Researcher: The target is a DUF1905 domain-containing protein from Actinomycetes, possibly just one domain of it. Its site consists mostly of strands and loops, and our starting design is a 68-residue minibinder.

Target: MKLRTELVSTGGNTAGFRIPDEAVEALGGGKRPKVAVTVSGFTYRSSIARMGDEYWLGMSQDRRRDAGIEPGQEYDLDIVLDDAVRTVDVPSDLADALAADTSAAATWKSWSYTKQNQVAVGLTGARKPETRAARLAKALAELRS

Starting binder: SIEEVFELFFSFMENDGKSKEYREEYRRRLERLIERARRSGGESREYYQLLQDLWELIQDEEEEDEEQ

Modeller: Every structure and outcome here comes from computation, not measurement. Each mutant is built on and compared with the best design so far, the reference.

Researcher: In binder helix 3, L54 grazes target M51 and D65 grazes target T114. Could L54F with D65F give a tighter predicted hold?

Modeller: No, the predicted hold stays similar, so neither is kept. F54 rests on target M51 and F65 finds no steady partner, while some contacts with target R32 disappear.

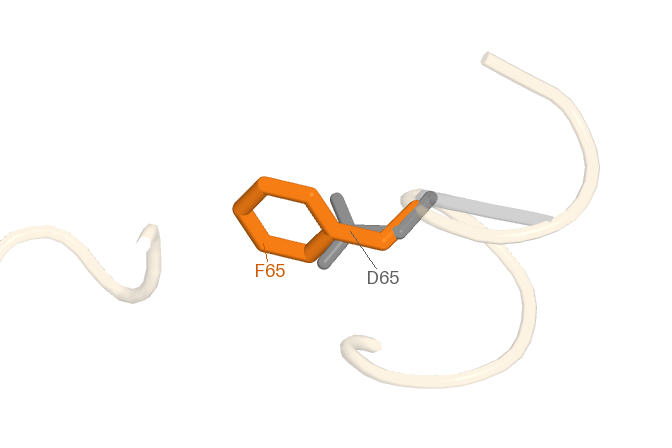
D65F, with the old binder overlaid on the new pose, the old side chain gray and the new orange; target residues, otherwise blue, are too distant to appear. Throughout, dashed lines are the polar contacts of just the one model drawn; the text goes by what most predictions agree on, which may be fewer bonds.

Researcher: In helix 1, E3 touches target G11 and E7 touches target T14. What do E3K and E7D do to binding?

Modeller: Predicted binding is essentially unchanged, and the reference stays. K3 still touches target G11, suggesting either charge fits there. D7 hydrogen-bonds to target T14, but binder E14 loses its salt bridge with target R63.

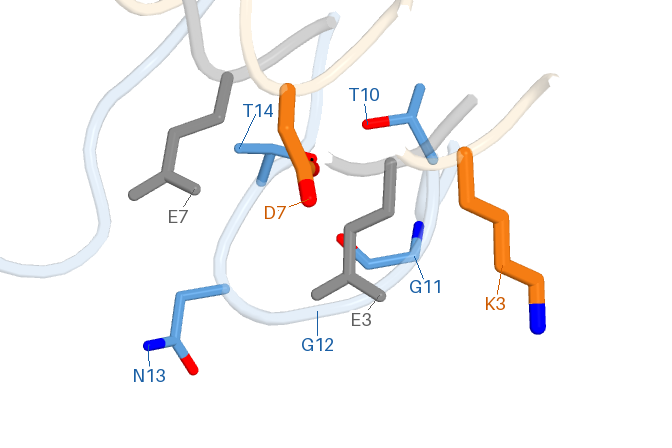
E3K and E7D beside target T10 through T14.

Researcher: Helix 1's F6 lies against target T10 and W56. Following F6W, again with D65F, how does the binder compare?

Modeller: It is predicted to bind comparably, so neither is kept. The larger ring also reaches target M51, F65 has no lasting contact, and binder M13 leaves target R32.

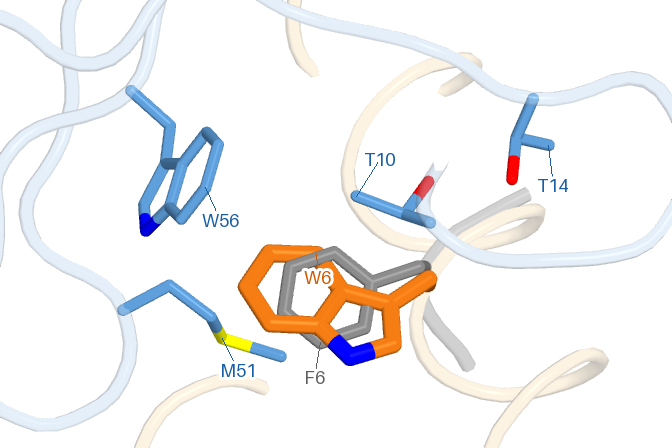
F6W with target T10, T14, M51 and W56.

Researcher: Helix 1's E14 touches target M59, bonds to the S60 backbone and pairs with R63. Could E14Y with F6Y tighten the modelled hold?

Modeller: No, the modelled hold stays similar, and the reference stands. Y6 trades target T10 and W56 for M51. Y14 loses the salt bridge but lies across target T14 and G58 through S60, bonding to the A15 backbone, which may compensate.

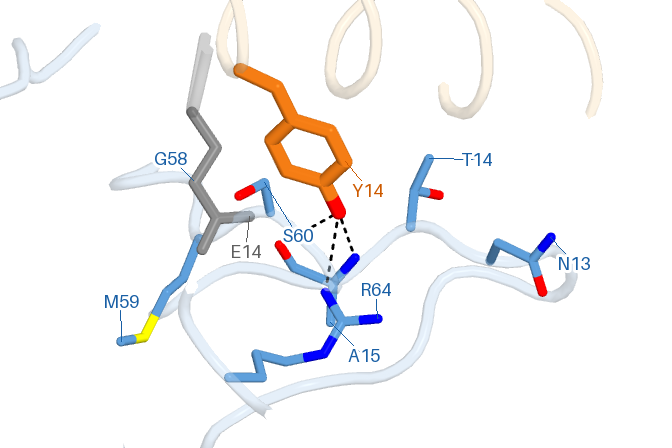
E14Y among target T14, A15, G58, M59 and S60.

Researcher: Helix 1's M13 touches target R32, S47 and A49. In helix 3, L50 touches target M51, D53 bonds to the target G52 backbone, and L57 meets target R32 and A49. What consequence do M13N, L50I, D53H and L57P have?

Modeller: Predicted binding becomes much weaker, and all are dropped. No reliable bound arrangement emerges. Proline may disrupt helix 3, but its effect is not isolated.

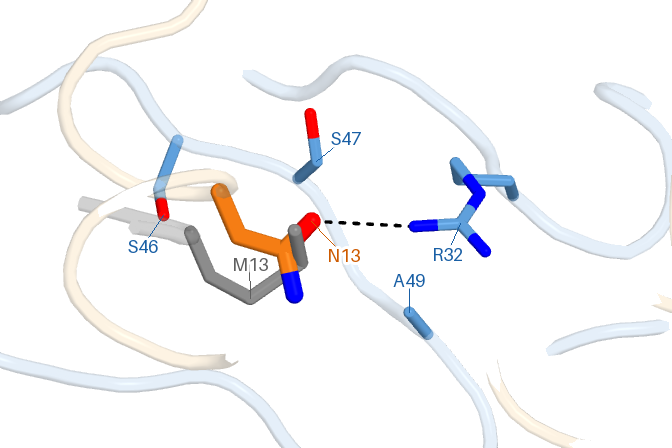
M13N near target R32, S46, S47 and A49.

Researcher: Return to binder E14, paired with target R63, and L57, against target R32 and A49. How does the mutant with E14T and L57I compare?

Modeller: It is expected to bind comparably and is not kept. The threonine touches target G58 through S60 without a salt bridge, while I57 adds target M51. New bridges from binder D60 and E64 to target R32 and K34 may offset that loss.

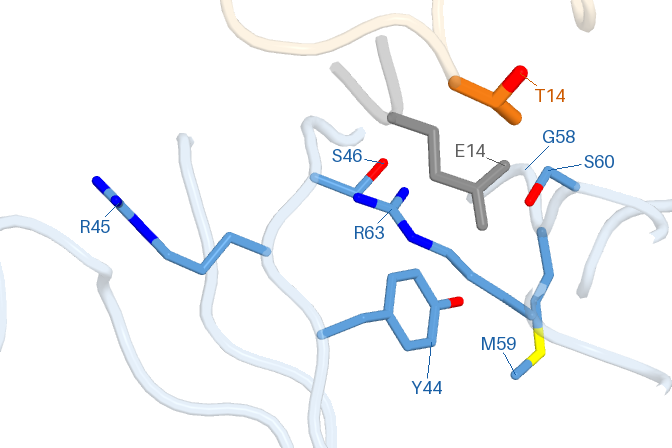
E14T near target G58, M59, S60 and R63.

Researcher: Could combining F6W, at the contact with target T10 and W56, and L57I, by target R32 and A49, tighten the predicted hold?

Modeller: Yes, a tighter hold is predicted, making this the reference. W6 adds target M51, and I57 shifts onto it. Binder D60 forms salt bridges with target K31 and R32, and binder E61 with target K34. Enclosing the hydrophobic methionine from both helices plausibly helps. Neither replacement brought a gain with its earlier partner, so the combination may matter.

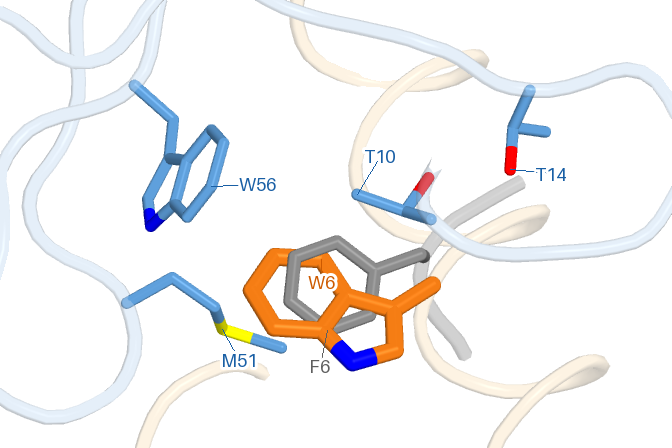
F6W beside target T10, T14, M51 and W56.

Researcher: In helix 1, V5 brushes target M51, F10 covers target T10, T14, A15, G16, W56 and G58, and E14 pairs with target R63. Helix 3's E64 pairs with target R32. What do V5P, F10L, E14T and E64S do?

Modeller: Computed binding becomes far weaker, so the reference stays. The binder cannot be placed confidently. A helical proline, a smaller side chain and two lost charges could each contribute.

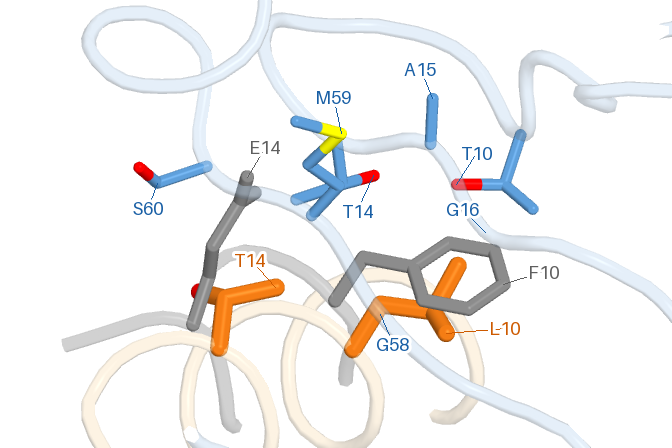
E14T and F10L near target T10, T14, G58 and S60.

Researcher: Helix 1's I2 has no steady target contact, and loop residue D16 pairs with target R45. Following I2K and D16E, how does binding compare?

Modeller: It is predicted to be comparable, and neither is kept. K2 stays unengaged. E16 still touches target R45 but exchanges the salt bridge for a bond to the target S46 backbone, perhaps an even trade.

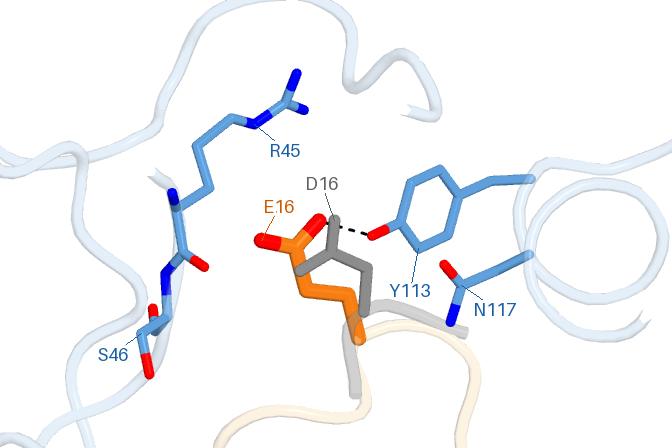
D16E near target R45 and S46, with the old binder overlaid on the new pose.

Researcher: Binder L50 and I57 both rest on target M51. Could L50W with I57Q tighten the computed hold?

Modeller: No, the computed hold is looser, and both are dropped. W50 keeps target M51, but Q57 turns to target R32 and the R50 backbone, and binder L54 also leaves M51. Thinner hydrophobic cover over that methionine may be the cost.

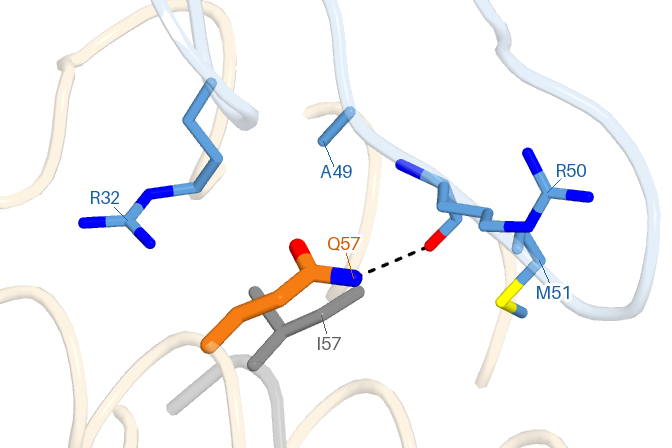
I57Q with target R32, A49, R50 and M51.

Researcher: Binder F10 spans the target's strands, while M13 touches target A49 and bonds backbone to backbone with S47. What consequence do F10L and M13H have?

Modeller: Predicted binding becomes much weaker, so neither is kept. There is no trustworthy pose to interpret. Histidine may suit methionine's hydrophobic seat poorly, though F10L could also be responsible.

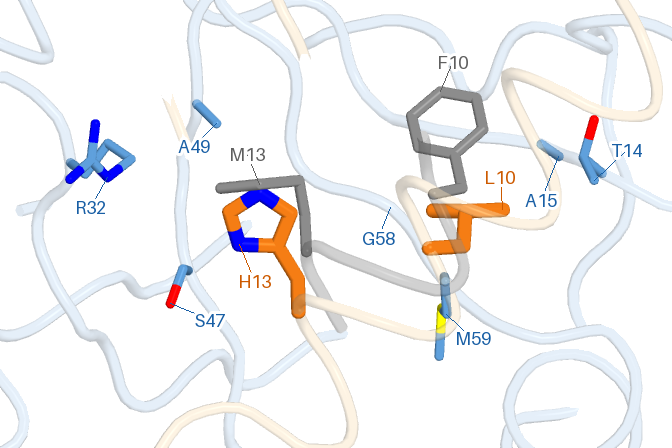
F10L and M13H near target T14, S47, A49 and G58.

Researcher: Loop residue G17 and helix 3's Q49 and D65 lack steady contacts, while D60 pairs with target K31 and R32. How does the binder compare after G17E, Q49R, D60E and D65F?

Modeller: It is predicted to bind better and becomes the reference. E17 touches target S112 and hydrogen-bonds to T114. R49 bonds to the target G52 backbone and pairs with target D53. E60 keeps both bridges, and F65 remains unengaged. The added polar contacts probably help, though no single replacement can be credited.

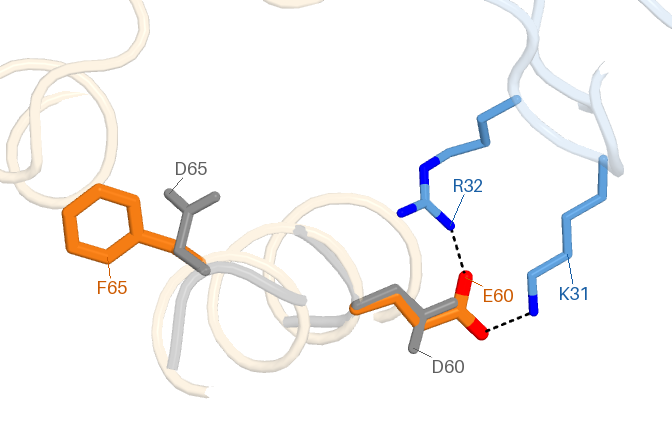
D60E and D65F with target K31 and R32, the old binder overlaid on the new pose.

Researcher: Binder E17 now bonds to target T114, binder D53 to target G52, and E61 and E64 pair with target R32. Could E17W, D53A, E61D and E64R tighten the predicted hold?

Modeller: No, the predicted hold is far looser, and all are dropped. D61 keeps its bridge, but W17 has no steady partner, and binder A53 and R49 make no bond to target G52. R64 sits near the target's positive R32 and K34, so repulsion probably compounds the lost bonds.

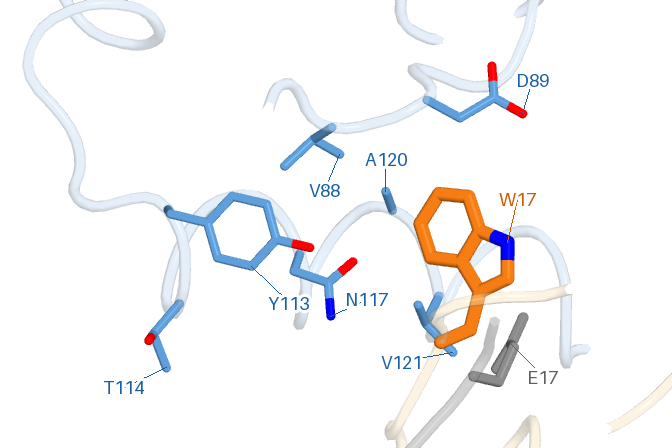
E17W near target Y113, T114 and N117.

Researcher: What do D53P and E60R do, replacing the binder's partner for target G52 and its partner for target K31 and R32?

Modeller: Modelled binding becomes much weaker, and the reference stays. Neither new residue holds a contact, and binder R49 leaves target G52. Proline may distort helix 3, and arginine cannot replace an acid against positive charges.

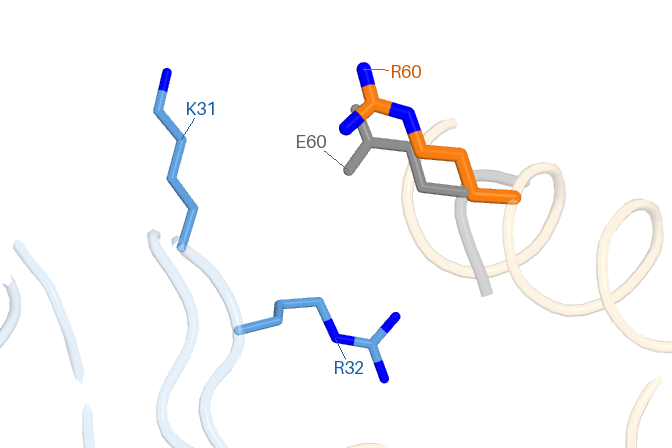
E60R with target K31 and R32.

Researcher: Binder F10 still covers the strands around target G16 and W56, and L54 touches target M51. Following F10V and L54M, how does the binder compare?

Modeller: It is predicted to bind comparably, so neither is kept. V10 meets target G58 through S60, M54 only brushes target M51, and binder W6 reaches target T14. Such repacking may compensate, so losing the ring does not by itself explain the mutants containing F10L.

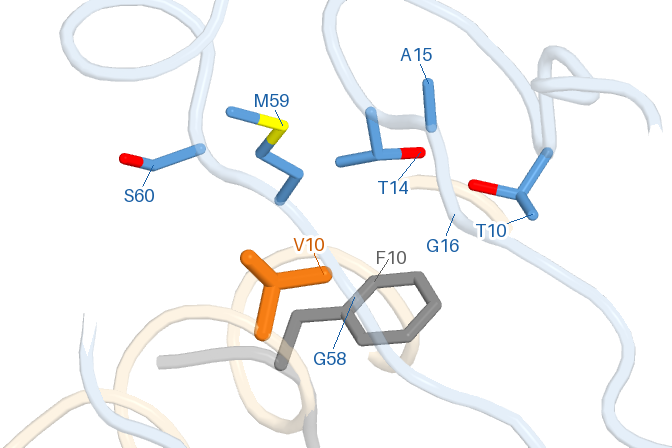
F10V among target T10, T14, G58, M59 and S60.

Researcher: Binder M13 sits on target S47 and A49, and E17 meets target S112 and T114. Could M13L with E17D tighten the expected hold?

Modeller: No, the expected hold stays similar, and the reference stands. L13 keeps that packing and the backbone pairing with target S47, while D17 touches target Y113 and bonds to T114. Leucine's hydrophobic character may explain why it is tolerated.

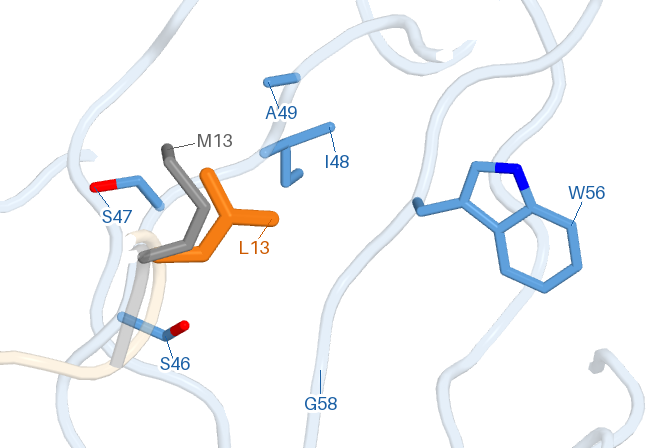
M13L beside target S46, S47 and A49.

Researcher: Binder V5 grazes target M51, and E67, ending helix 3, has no steady partner. What consequence do V5L and E67R have?

Modeller: Predicted binding becomes stronger, and both are carried forward. L5 still only grazes target M51 and R67 remains unengaged, so the contacts do not explain the gain.

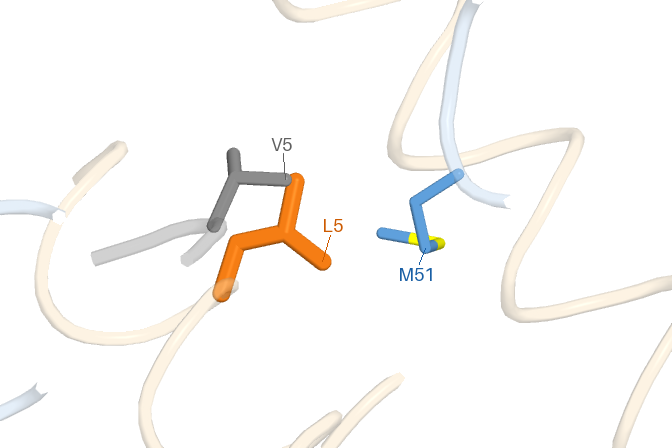
V5L beside target M51.

Researcher: In the binder's loop, D16 pairs with target R45, and S19 makes no lasting contact. Following D16N and S19T, how does the binder compare?

Modeller: It is predicted to bind better and becomes the reference. N16 gives up the salt bridge, touches target K34 and S46, and hydrogen-bonds to target S47 and the S46 backbone. An amide can donate as well as accept hydrogen bonds, which may suit this strand. T19 stays unengaged, though an indirect contribution is possible.

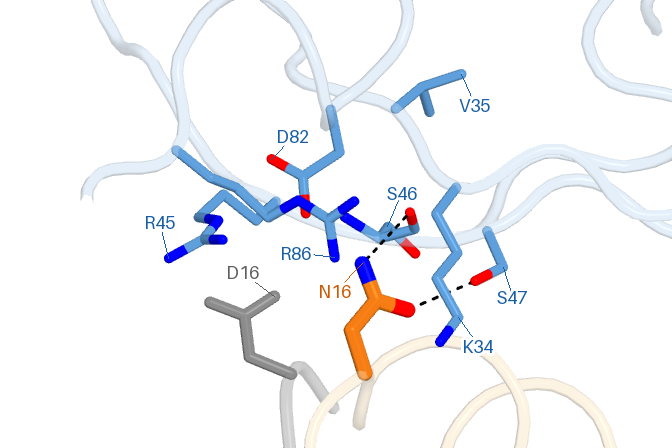
D16N among target K34, R45, S46 and S47.

Researcher: Which design is best overall?

Modeller: That one, carrying V5L, F6W, D16N, G17E, S19T, Q49R, L57I, D60E, D65F and E67R. It is predicted to bind far better than the start, with a confidently modelled interface.

Final binder: SIEELWELFFSFMENNEKTKEYREEYRRRLERLIERARRSGGESREYYRLLQDLWEIIQEEEEEFERQ

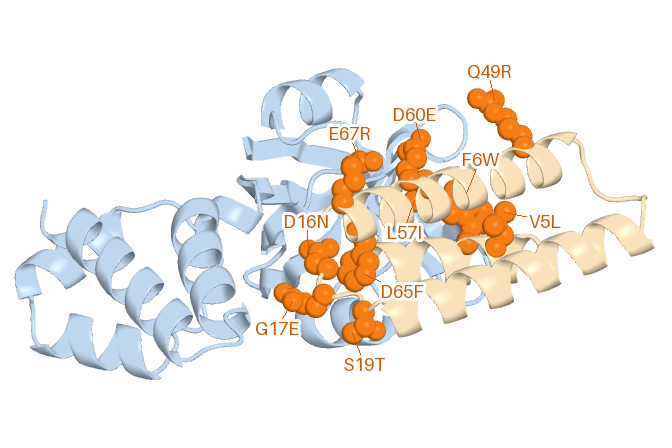
The final complex, with the target pale blue, the binder pale orange and side chains that differ from the start as orange spheres.

Researcher: What does this target want from a binder?

Modeller: The predictions favor hydrophobic cover over its strands. Binder W6, F9 and F10 meet target W56, while L5, W6, F9, L50, L54 and I57 surround target M51. Position 10 can accept valine, at least alongside L54M, and position 13 takes methionine or leucine, its backbone pairing with target S47.

Around that core, they favor matched polar groups: binder N16 at target S46 and S47, binder R49 at target D53, and binder D53 at the target G52 backbone. Acids at binder 60, 61 and 64 suit the target's K31 and R32 patch, whereas binder 3, 7 and 14 are more forgiving.

They disfavor mutants with helical prolines, arginine at 60 or 64, polar replacements at 13 or 57, or loss of binder D53. Those replacements always came with others, so each warning remains an inference.